Side-chain replacements in a nanobody against a HesB-like domain-containing protein

The target is a HesB-like domain-containing protein, or possibly one domain of it: MGAILQITAAAAAELGRQASVAGTPGLMHLDLQHGHCEKHVIRLQPGHLSGRPVARADGVTLHAPEPQIELLQGLTLDYRSDISGGGFLILSSDQVRCCACGSAFSRH

The binder is a nanobody (VHH) that starts as: ELQLVESGGGLVQAGGSLTVSCAASGRTISNSLMGWSRQAPGKERELVAVIEWDGYTTYADTVKGRFTISRDNAKNTLYLQMNSLKPEDTAMYYCAADNPDSYESDYWGQGTQVTVSG

Structure prediction before any mutation:
């Protein structure tokens, strides 16, 4: 239902896992924080009702603060669990620069 | 300004059923993110059921298959149908709604007590 943000299969699986562990299956929030190496760092949290829906995958609806919706438009959320520092990240593209730390990005 | 008033709580025997209601006023809830939370004495409040703006529903594992959340737009009212009740479902049940003016806080009702004996 959400067309604002794209979610890879790996990210959908991890969103579902975290929501279930928190006892709130199907409900996750994405919030953009100030980054060190790039302008924005993503933060994922389970468990509260505020925000606007930005994506739905595998029975999880992801929400974000209304002021941040424009920044998320058209991005792709991925998840990596490898030993190099796994976690959620925004995929690089022509319009998105990502930090080597994995969780920070900037766009135009 | 949104106001939420819960009702329908009471005493019920284990295995029984009960429906609690949440009457909303001050704002229509037809396209709102709404939910039910519960709090047992000495425990933290937990979210047990959610209904999204488009009617999509999700449930905590502890109530899935037994509880059903629904919304009646004509009455501006949210419901929680609770079946196969267990003593561990005993709690104060709270209606909650998204707050479009604050990312960090939700609107909450005063609660209705559900007590399951046996």
């Amino acid at each position: 239902m959400g067309a604002i943000l794209q979610i890879t299969a790996a990210a959908a699986a991890e969103l579902g896992r975290q929501a279930s562990v928190a006892g709130t299956p199907g409900l996750m929030h994405l919030d953009l924080q100030h980054g060190h190496c790039e302008k924005h760092v993503i933060r994922l949290q389970p468990g509260h009702l505020s925000g606007r829906p930005v994506a739905r995958a595998d029975g999880v609806t992801l929400h974000a603060p209304e002021p941040q919706i424009e920044l998320l438009q058209g991005l792709t959320l991925d998840y990596r669990s490898d030993i190099s520092g796994g976690g959620f990240l925004i995929l690089s593209s022509d319009q998105v620069r990502c930090c080597a730390c994995g969780s920070a990005f900037s766009r135009h | 300004e949104l106001q939420l008033v819960e009702s329908g709580g009471g005493l019920v025997q284990a295995g029984g059923s009960l429906t609690v209601s949440c009457a909303a006023s001050g704002r229509t809830i037809s396209n709102s993110l709404m939910g039910w939370s519960r709090q047992a004495p000495g425990k933290e409040r937990e979210l047990v059921a959610v209904i999204e703006w488009d009617g999509y529903t999700t449930y905590a594992d502890t109530v899935k298959g037994r509880f059903t959340i629904s919304r009646d737009n004509a009455k501006n009212t949210l419901y929680l149908q609770m079946n196969s009740l267990k003593p561990e479902d005993t709690a104060m049940y709270y209606c909650a709604a998204d707050n479009p003016d604050s990312y960090e806080s939700d609107y909450w009702g005063q609660g209705t007590q559900v007590t399951v004996s046996g």

The site consists of target strands and their neighboring loops. It offers nonpolar surface at Pro25, Leu27 and Leu49, polar side chains at Ser50, Thr61 and His63, and a positive charge at Arg56. The nanobody meets it mainly through CDR2 and CDR3. Residues are numbered sequentially along each chain, not by an antibody scheme.

All structures and binding effects here are inferred by computation, not observed in experiments. Each variant is made from the best design so far, the incumbent, and compared with it.

The first variant combines L33N and G35W in CDR1. Binder Leu33 rests against target Leu49 and His63, while Gly35 just grazes that leucine. The pair is disfavored by the calculation, and no reliable bound structure emerges. Lost nonpolar contact and crowding by tryptophan are both plausible causes, but they cannot be separated here.

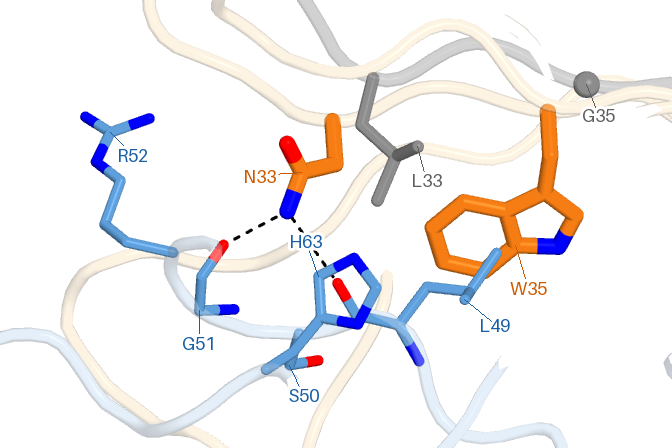
L33N and G35W beside target Leu49, Ser50 and His63, with old side chains in gray, new ones in orange and target residues in blue. These views use one predicted model apiece and draw its polar contacts as dashes; some don't hold up in repeat predictions, and the text doesn't count them.

D98L replaces a CDR3 aspartate that makes only glancing contact with target Leu49 and Ser50. Computed binding goes down sharply. The model cannot place this variant with confidence, and the sparse original contacts do not explain so large a loss. One possibility is that Asp98 helps shape CDR3.

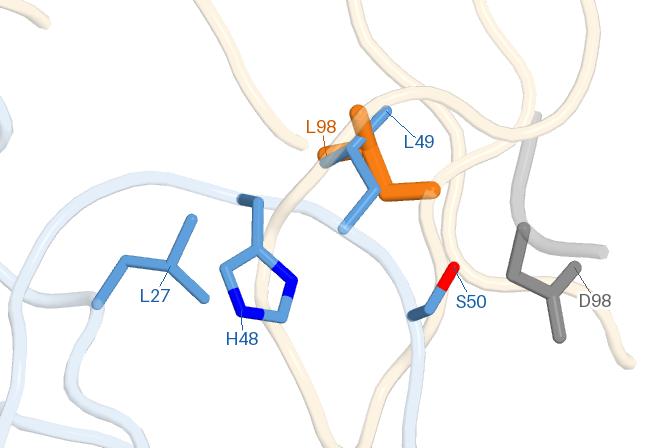
D98L, overlaid on the incumbent's pose, with target Leu27, His48, Leu49 and Ser50.

E52F and S105P come together. Binder Glu52 lies against target Thr61 and hydrogen-bonds to His63, while the backbone of binder Ser105 bonds to target Ser50. By the model, this variant is less likely to bind. Its pose is uncertain, but either replacement could cost a polar interaction: phenylalanine has no carboxylate, and proline restricts the backbone and removes its amide hydrogen.

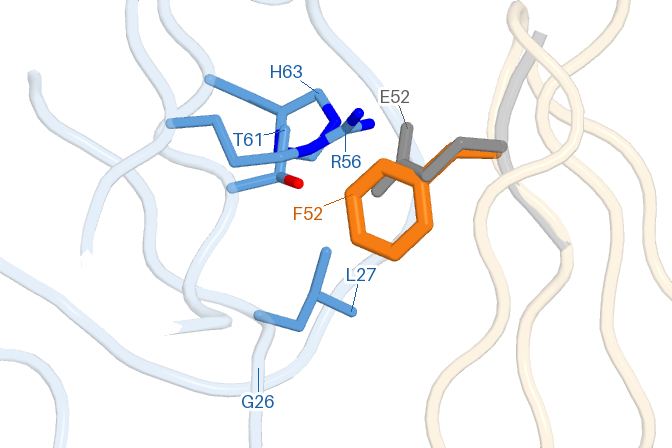
E52F, overlaid on the incumbent's pose, with target Arg56, Thr61 and His63.

T58N changes a CDR2 threonine that sits against target Pro25 and Gly26. The replacement is predicted to stabilize the complex, and this variant becomes the incumbent. Asn58 keeps those contacts and adds a hydrogen bond to the backbone of target Gly59, while binder Asp98 settles against target Leu49. The amide probably reaches a backbone partner that the shorter threonine cannot.

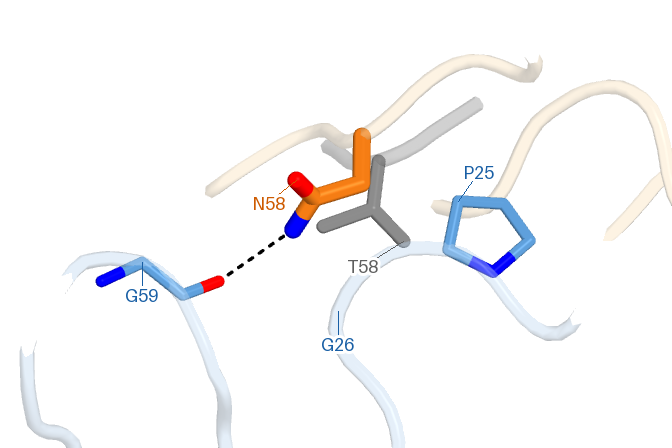
T58N with target Pro25, Gly26 and Gly59.

N58Q lengthens that same side chain, which now touches target Pro25, Gly26 and Gly59, by a methylene group. The calculation strongly disfavors it and yields no dependable pose. Since the amide is retained, the likely issue is geometry, as a hydrogen bond needs a suitable distance and angle. Asn58 stays.

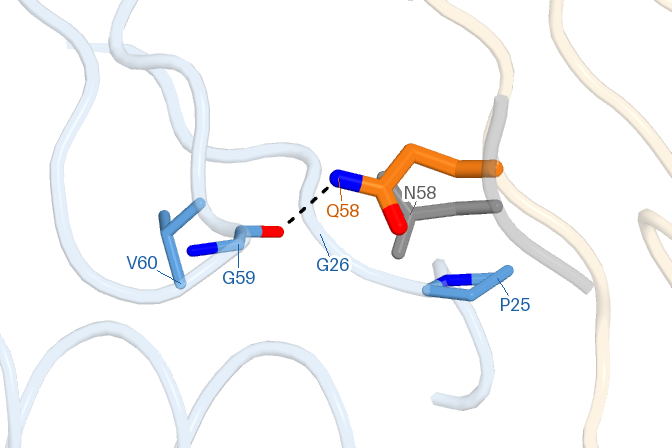
N58Q with target Pro25, Gly26, Gly59 and Val60.

D98I puts isoleucine in place of binder Asp98, now in contact with target Leu49. The model rates this variant far less likely to bind and leaves its placement unresolved. Leucine and isoleucine thus fare alike, suggesting that this position needs a small or polar side chain despite its nonpolar neighbor.

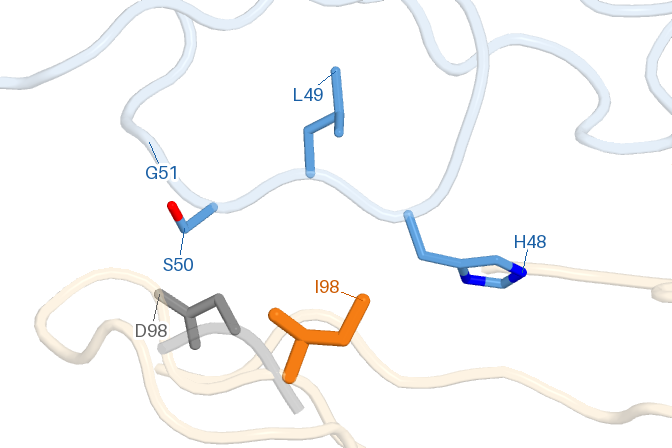
D98I with target His48, Leu49, Ser50 and Gly51.

The next variant pairs L33R with Y56F. In the incumbent, Leu33 touches target Leu27, Leu49 and His63, and binder Tyr56 lies against target Arg56 and Gly59. Computed binding is about the same, so neither replacement is carried forward. Both new residues preserve the old packing. Arg33 adds hydrogen bonds to the backbone of target His48 and Thr61, but binder Glu52 loses its bonds to target Thr61 and His63. Gains and losses may roughly cancel.

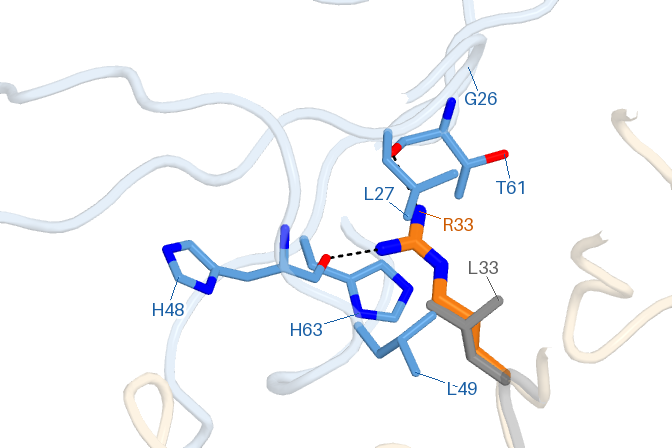
L33R with target Leu27, His48, Leu49, Thr61 and His63.

Y56E exchanges the binder ring that rests on target Arg56 and Gly59 for an acidic side chain. This is predicted to destabilize the complex. Glu56 forms a salt bridge with the arginine but no longer touches Gly59, and binder Asn58 loses its hydrogen bond to that glycine. The broad surface of a ring seems to be worth more here than an added charge pair.

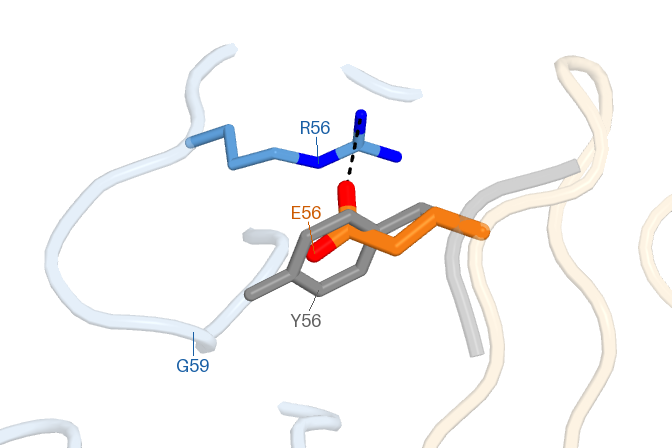
Y56E with target Arg56 and Gly59.

S102D and E104Y both alter CDR3. Binder Ser102 bonds through its backbone to target Ser50, and binder Glu104 only brushes target His48. Computed binding goes up, and both replacements join Asn58 in the incumbent. Asp102 makes little contact, whereas Tyr104 hydrogen-bonds to target Asp31. Between them, binder Tyr103 gains bonds to the backbone of target Leu30 and His63. Offering Asp31 a hydrogen-bond donor in place of a like charge is a plausible reason, although neither replacement is tested alone.

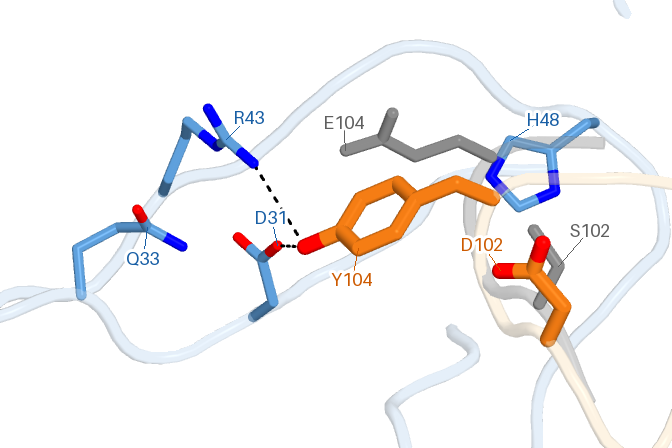
S102D and E104Y with target Asp31, Gln33, Arg43 and His48.

Y103F removes the hydroxyl from binder Tyr103, which nestles among target His29, Asp31, His48, Ser50, Gly51, Ala64 and Pro65. The calculation has no clear preference, and the incumbent keeps tyrosine. Phe103 gives up the hydrogen bonds, including those to the backbone of target Leu30 and His63, but retains nearly all the packing. The ring therefore appears to supply most of what this position contributes.

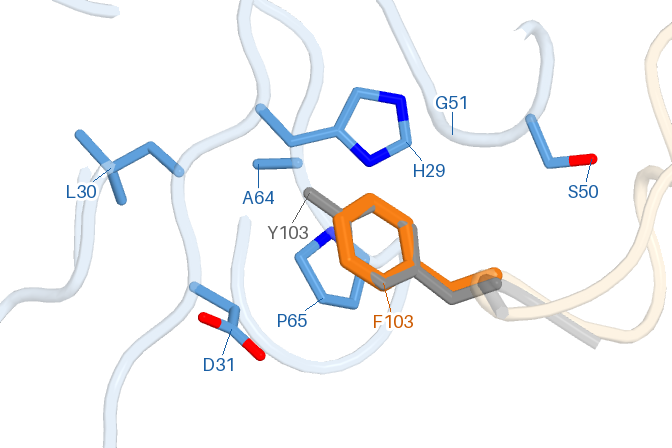
Y103F with target His29, Leu30, Asp31, Ser50 and Pro65.

N58W and Y103T enlarge the binder residue beside target Pro25, Gly26 and Gly59 and shrink the one beside target His29 and Pro65. Together they are predicted to destabilize the complex severely, and no trustworthy pose is found. Tryptophan may be too bulky for the space asparagine occupies, and threonine too small to stand in for a ring, but the share of each is unknown.

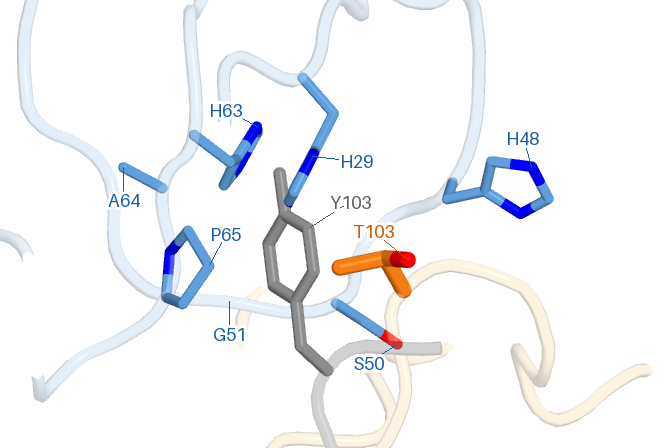
Y103T with target His29, His48, Ser50, Ala64 and Pro65.

D98S and N99Y change adjacent CDR3 residues. Asp98 contacts target Leu49 and Ser50, and the backbone of binder Asn99 bonds to that serine. The model finds this variant less likely to bind. Ser98 stays against Leu49 and hydrogen-bonds to its backbone, but Tyr99 finds no lasting partner, and binder Leu33 and Trp53 lose contact with target Leu27 and Arg56, respectively. Either replacement might shift how the nanobody sits.

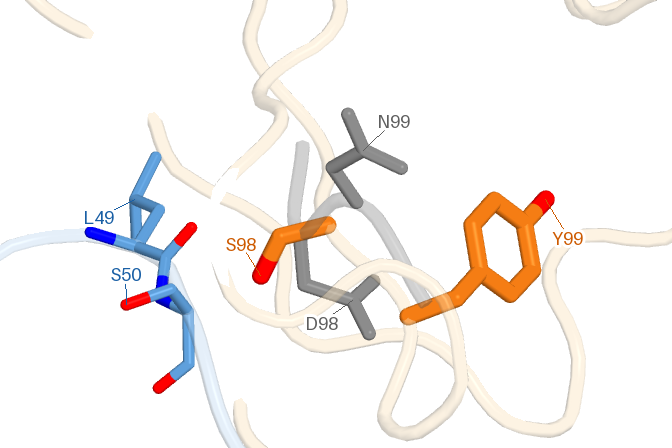
D98S and N99Y with target Leu49 and Ser50.

D106E lengthens a CDR3 aspartate that lies against target His48 and Leu49 and hydrogen-bonds to the Leu49 and Ser50 backbone, as well as to the Ser50 side chain. The replacement is favored by the calculation and enters the incumbent. Glu106 keeps the packing and the bond to Leu49 but lets go of Ser50. Elsewhere some contacts lapse, while binder Leu33 and Val50 gain contact with target Ser50 and Leu49, respectively. These exchanges do not clearly explain the improvement.

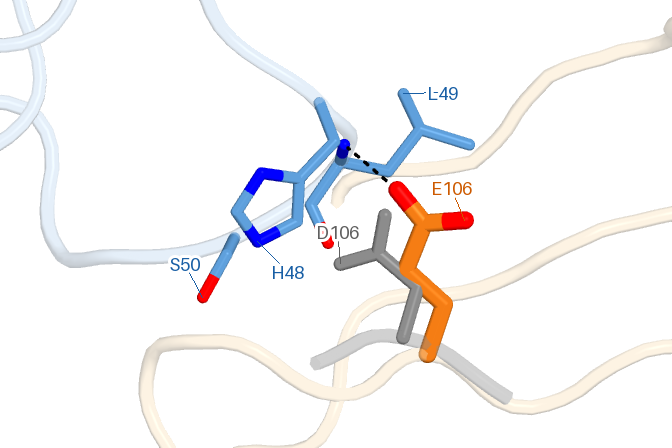
D106E with target His48, Leu49 and Ser50.

E52L puts a nonpolar side chain where binder Glu52 hydrogen-bonds to target Thr61 and His63. Computed binding falls steeply. Leu52 still touches Thr61 but cannot form those bonds, and its CDR2 neighbors Val50, Trp53 and Tyr56 each lose some packing. This patch probably needs a polar partner. The L33R and Y56F variant loses the same bonds at no evident cost, perhaps because its arginine supplies others.

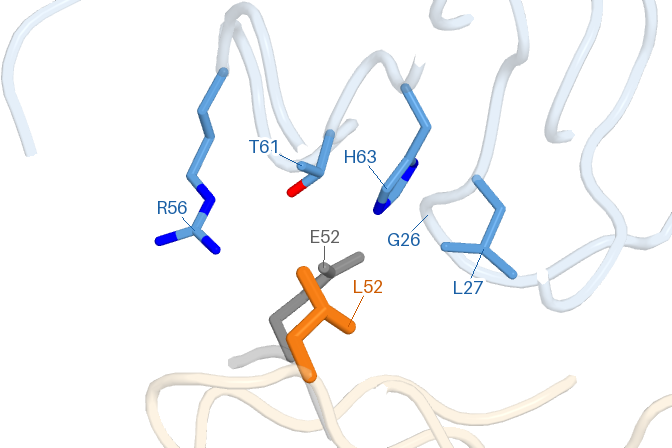
E52L with target Leu27, Arg56, Thr61 and His63.

D54L replaces the CDR2 aspartate that forms a salt bridge with target Arg56. This variant is much less likely to bind, by the model. Leu54 makes no persistent contact, binder Trp53 parts from the arginine, and binder Tyr56 and Asn58 lose their hold on target Gly59. The charge pair seems to position the surrounding loop as well as attract the target.

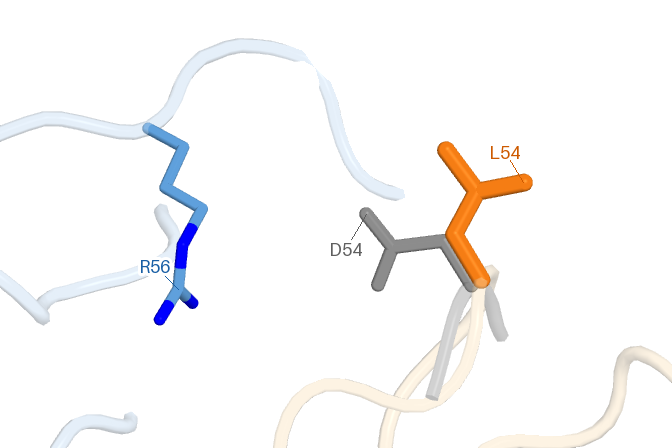
D54L with target Arg56.

G35K adds a long, charged side chain at binder Gly35, which scarcely reaches target Leu49. The calculation disfavors it heavily. Lys35 touches and hydrogen-bonds to target His48, and CDR3 contacts rearrange around target Ser50, but binder Leu33 and Val50 lose the packing that came with D106E. Taken with the earlier variant containing G35W, this suggests there is little room for a large side chain here.

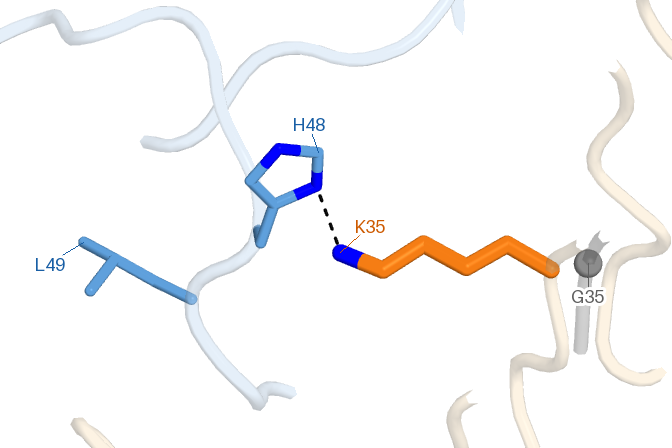
G35K with target His48 and Leu49.

The best design overall carries T58N, S102D, E104Y and D106E. It is strongly favored over the start by the calculation, and its interface is predicted with confidence. Its sequence is: ELQLVESGGGLVQAGGSLTVSCAASGRTISNSLMGWSRQAPGKERELVAVIEWDGYTNYADTVKGRFTISRDNAKNTLYLQMNSLKPEDTAMYYCAADNPDDYYSEYWGQGTQVTVSG

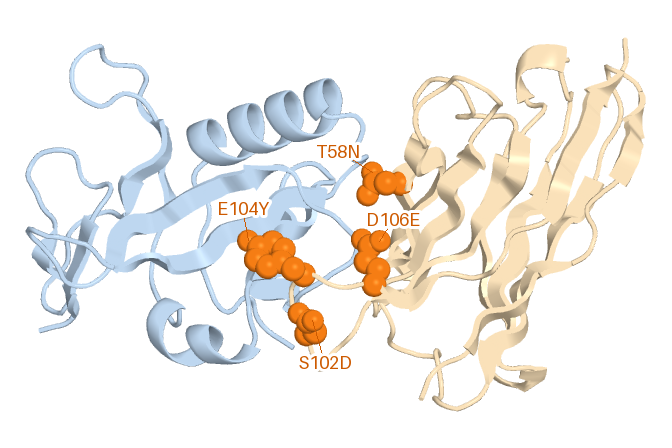
The whole final complex, with the target in pale blue, the binder in pale orange and side chains that differ from the start as orange spheres.

Against this target, the predictions favor a CDR2 that combines well-placed polar groups with aromatic surface. Binder Glu52 bonds to target Thr61 and His63, and binder Asp54 pairs with target Arg56, which also meets the rings of binder Trp53 and Tyr56. At binder position 58, asparagine suits the target backbone at Gly59 better than threonine or glutamine. Binder Leu33, Leu47 and Val50 together cover the nonpolar surface of target Pro25, Leu27 and Leu49.

In CDR3, the predictions favor aspartate at 98, tyrosine or phenylalanine at 103, and glutamate at 106 beside target His48 and Leu49. Binder Asp102 and Tyr104 are favored as a pair, with the tyrosine reaching target Asp31. The calculations argue against nonpolar replacements for the binder's acids at 52, 54 and 98, against trading the ring at 56 for an acid, and against large side chains at 35 or longer ones at 58. A new hydrogen bond or salt bridge is no guarantee of better predicted binding when neighboring contacts are lost along the way.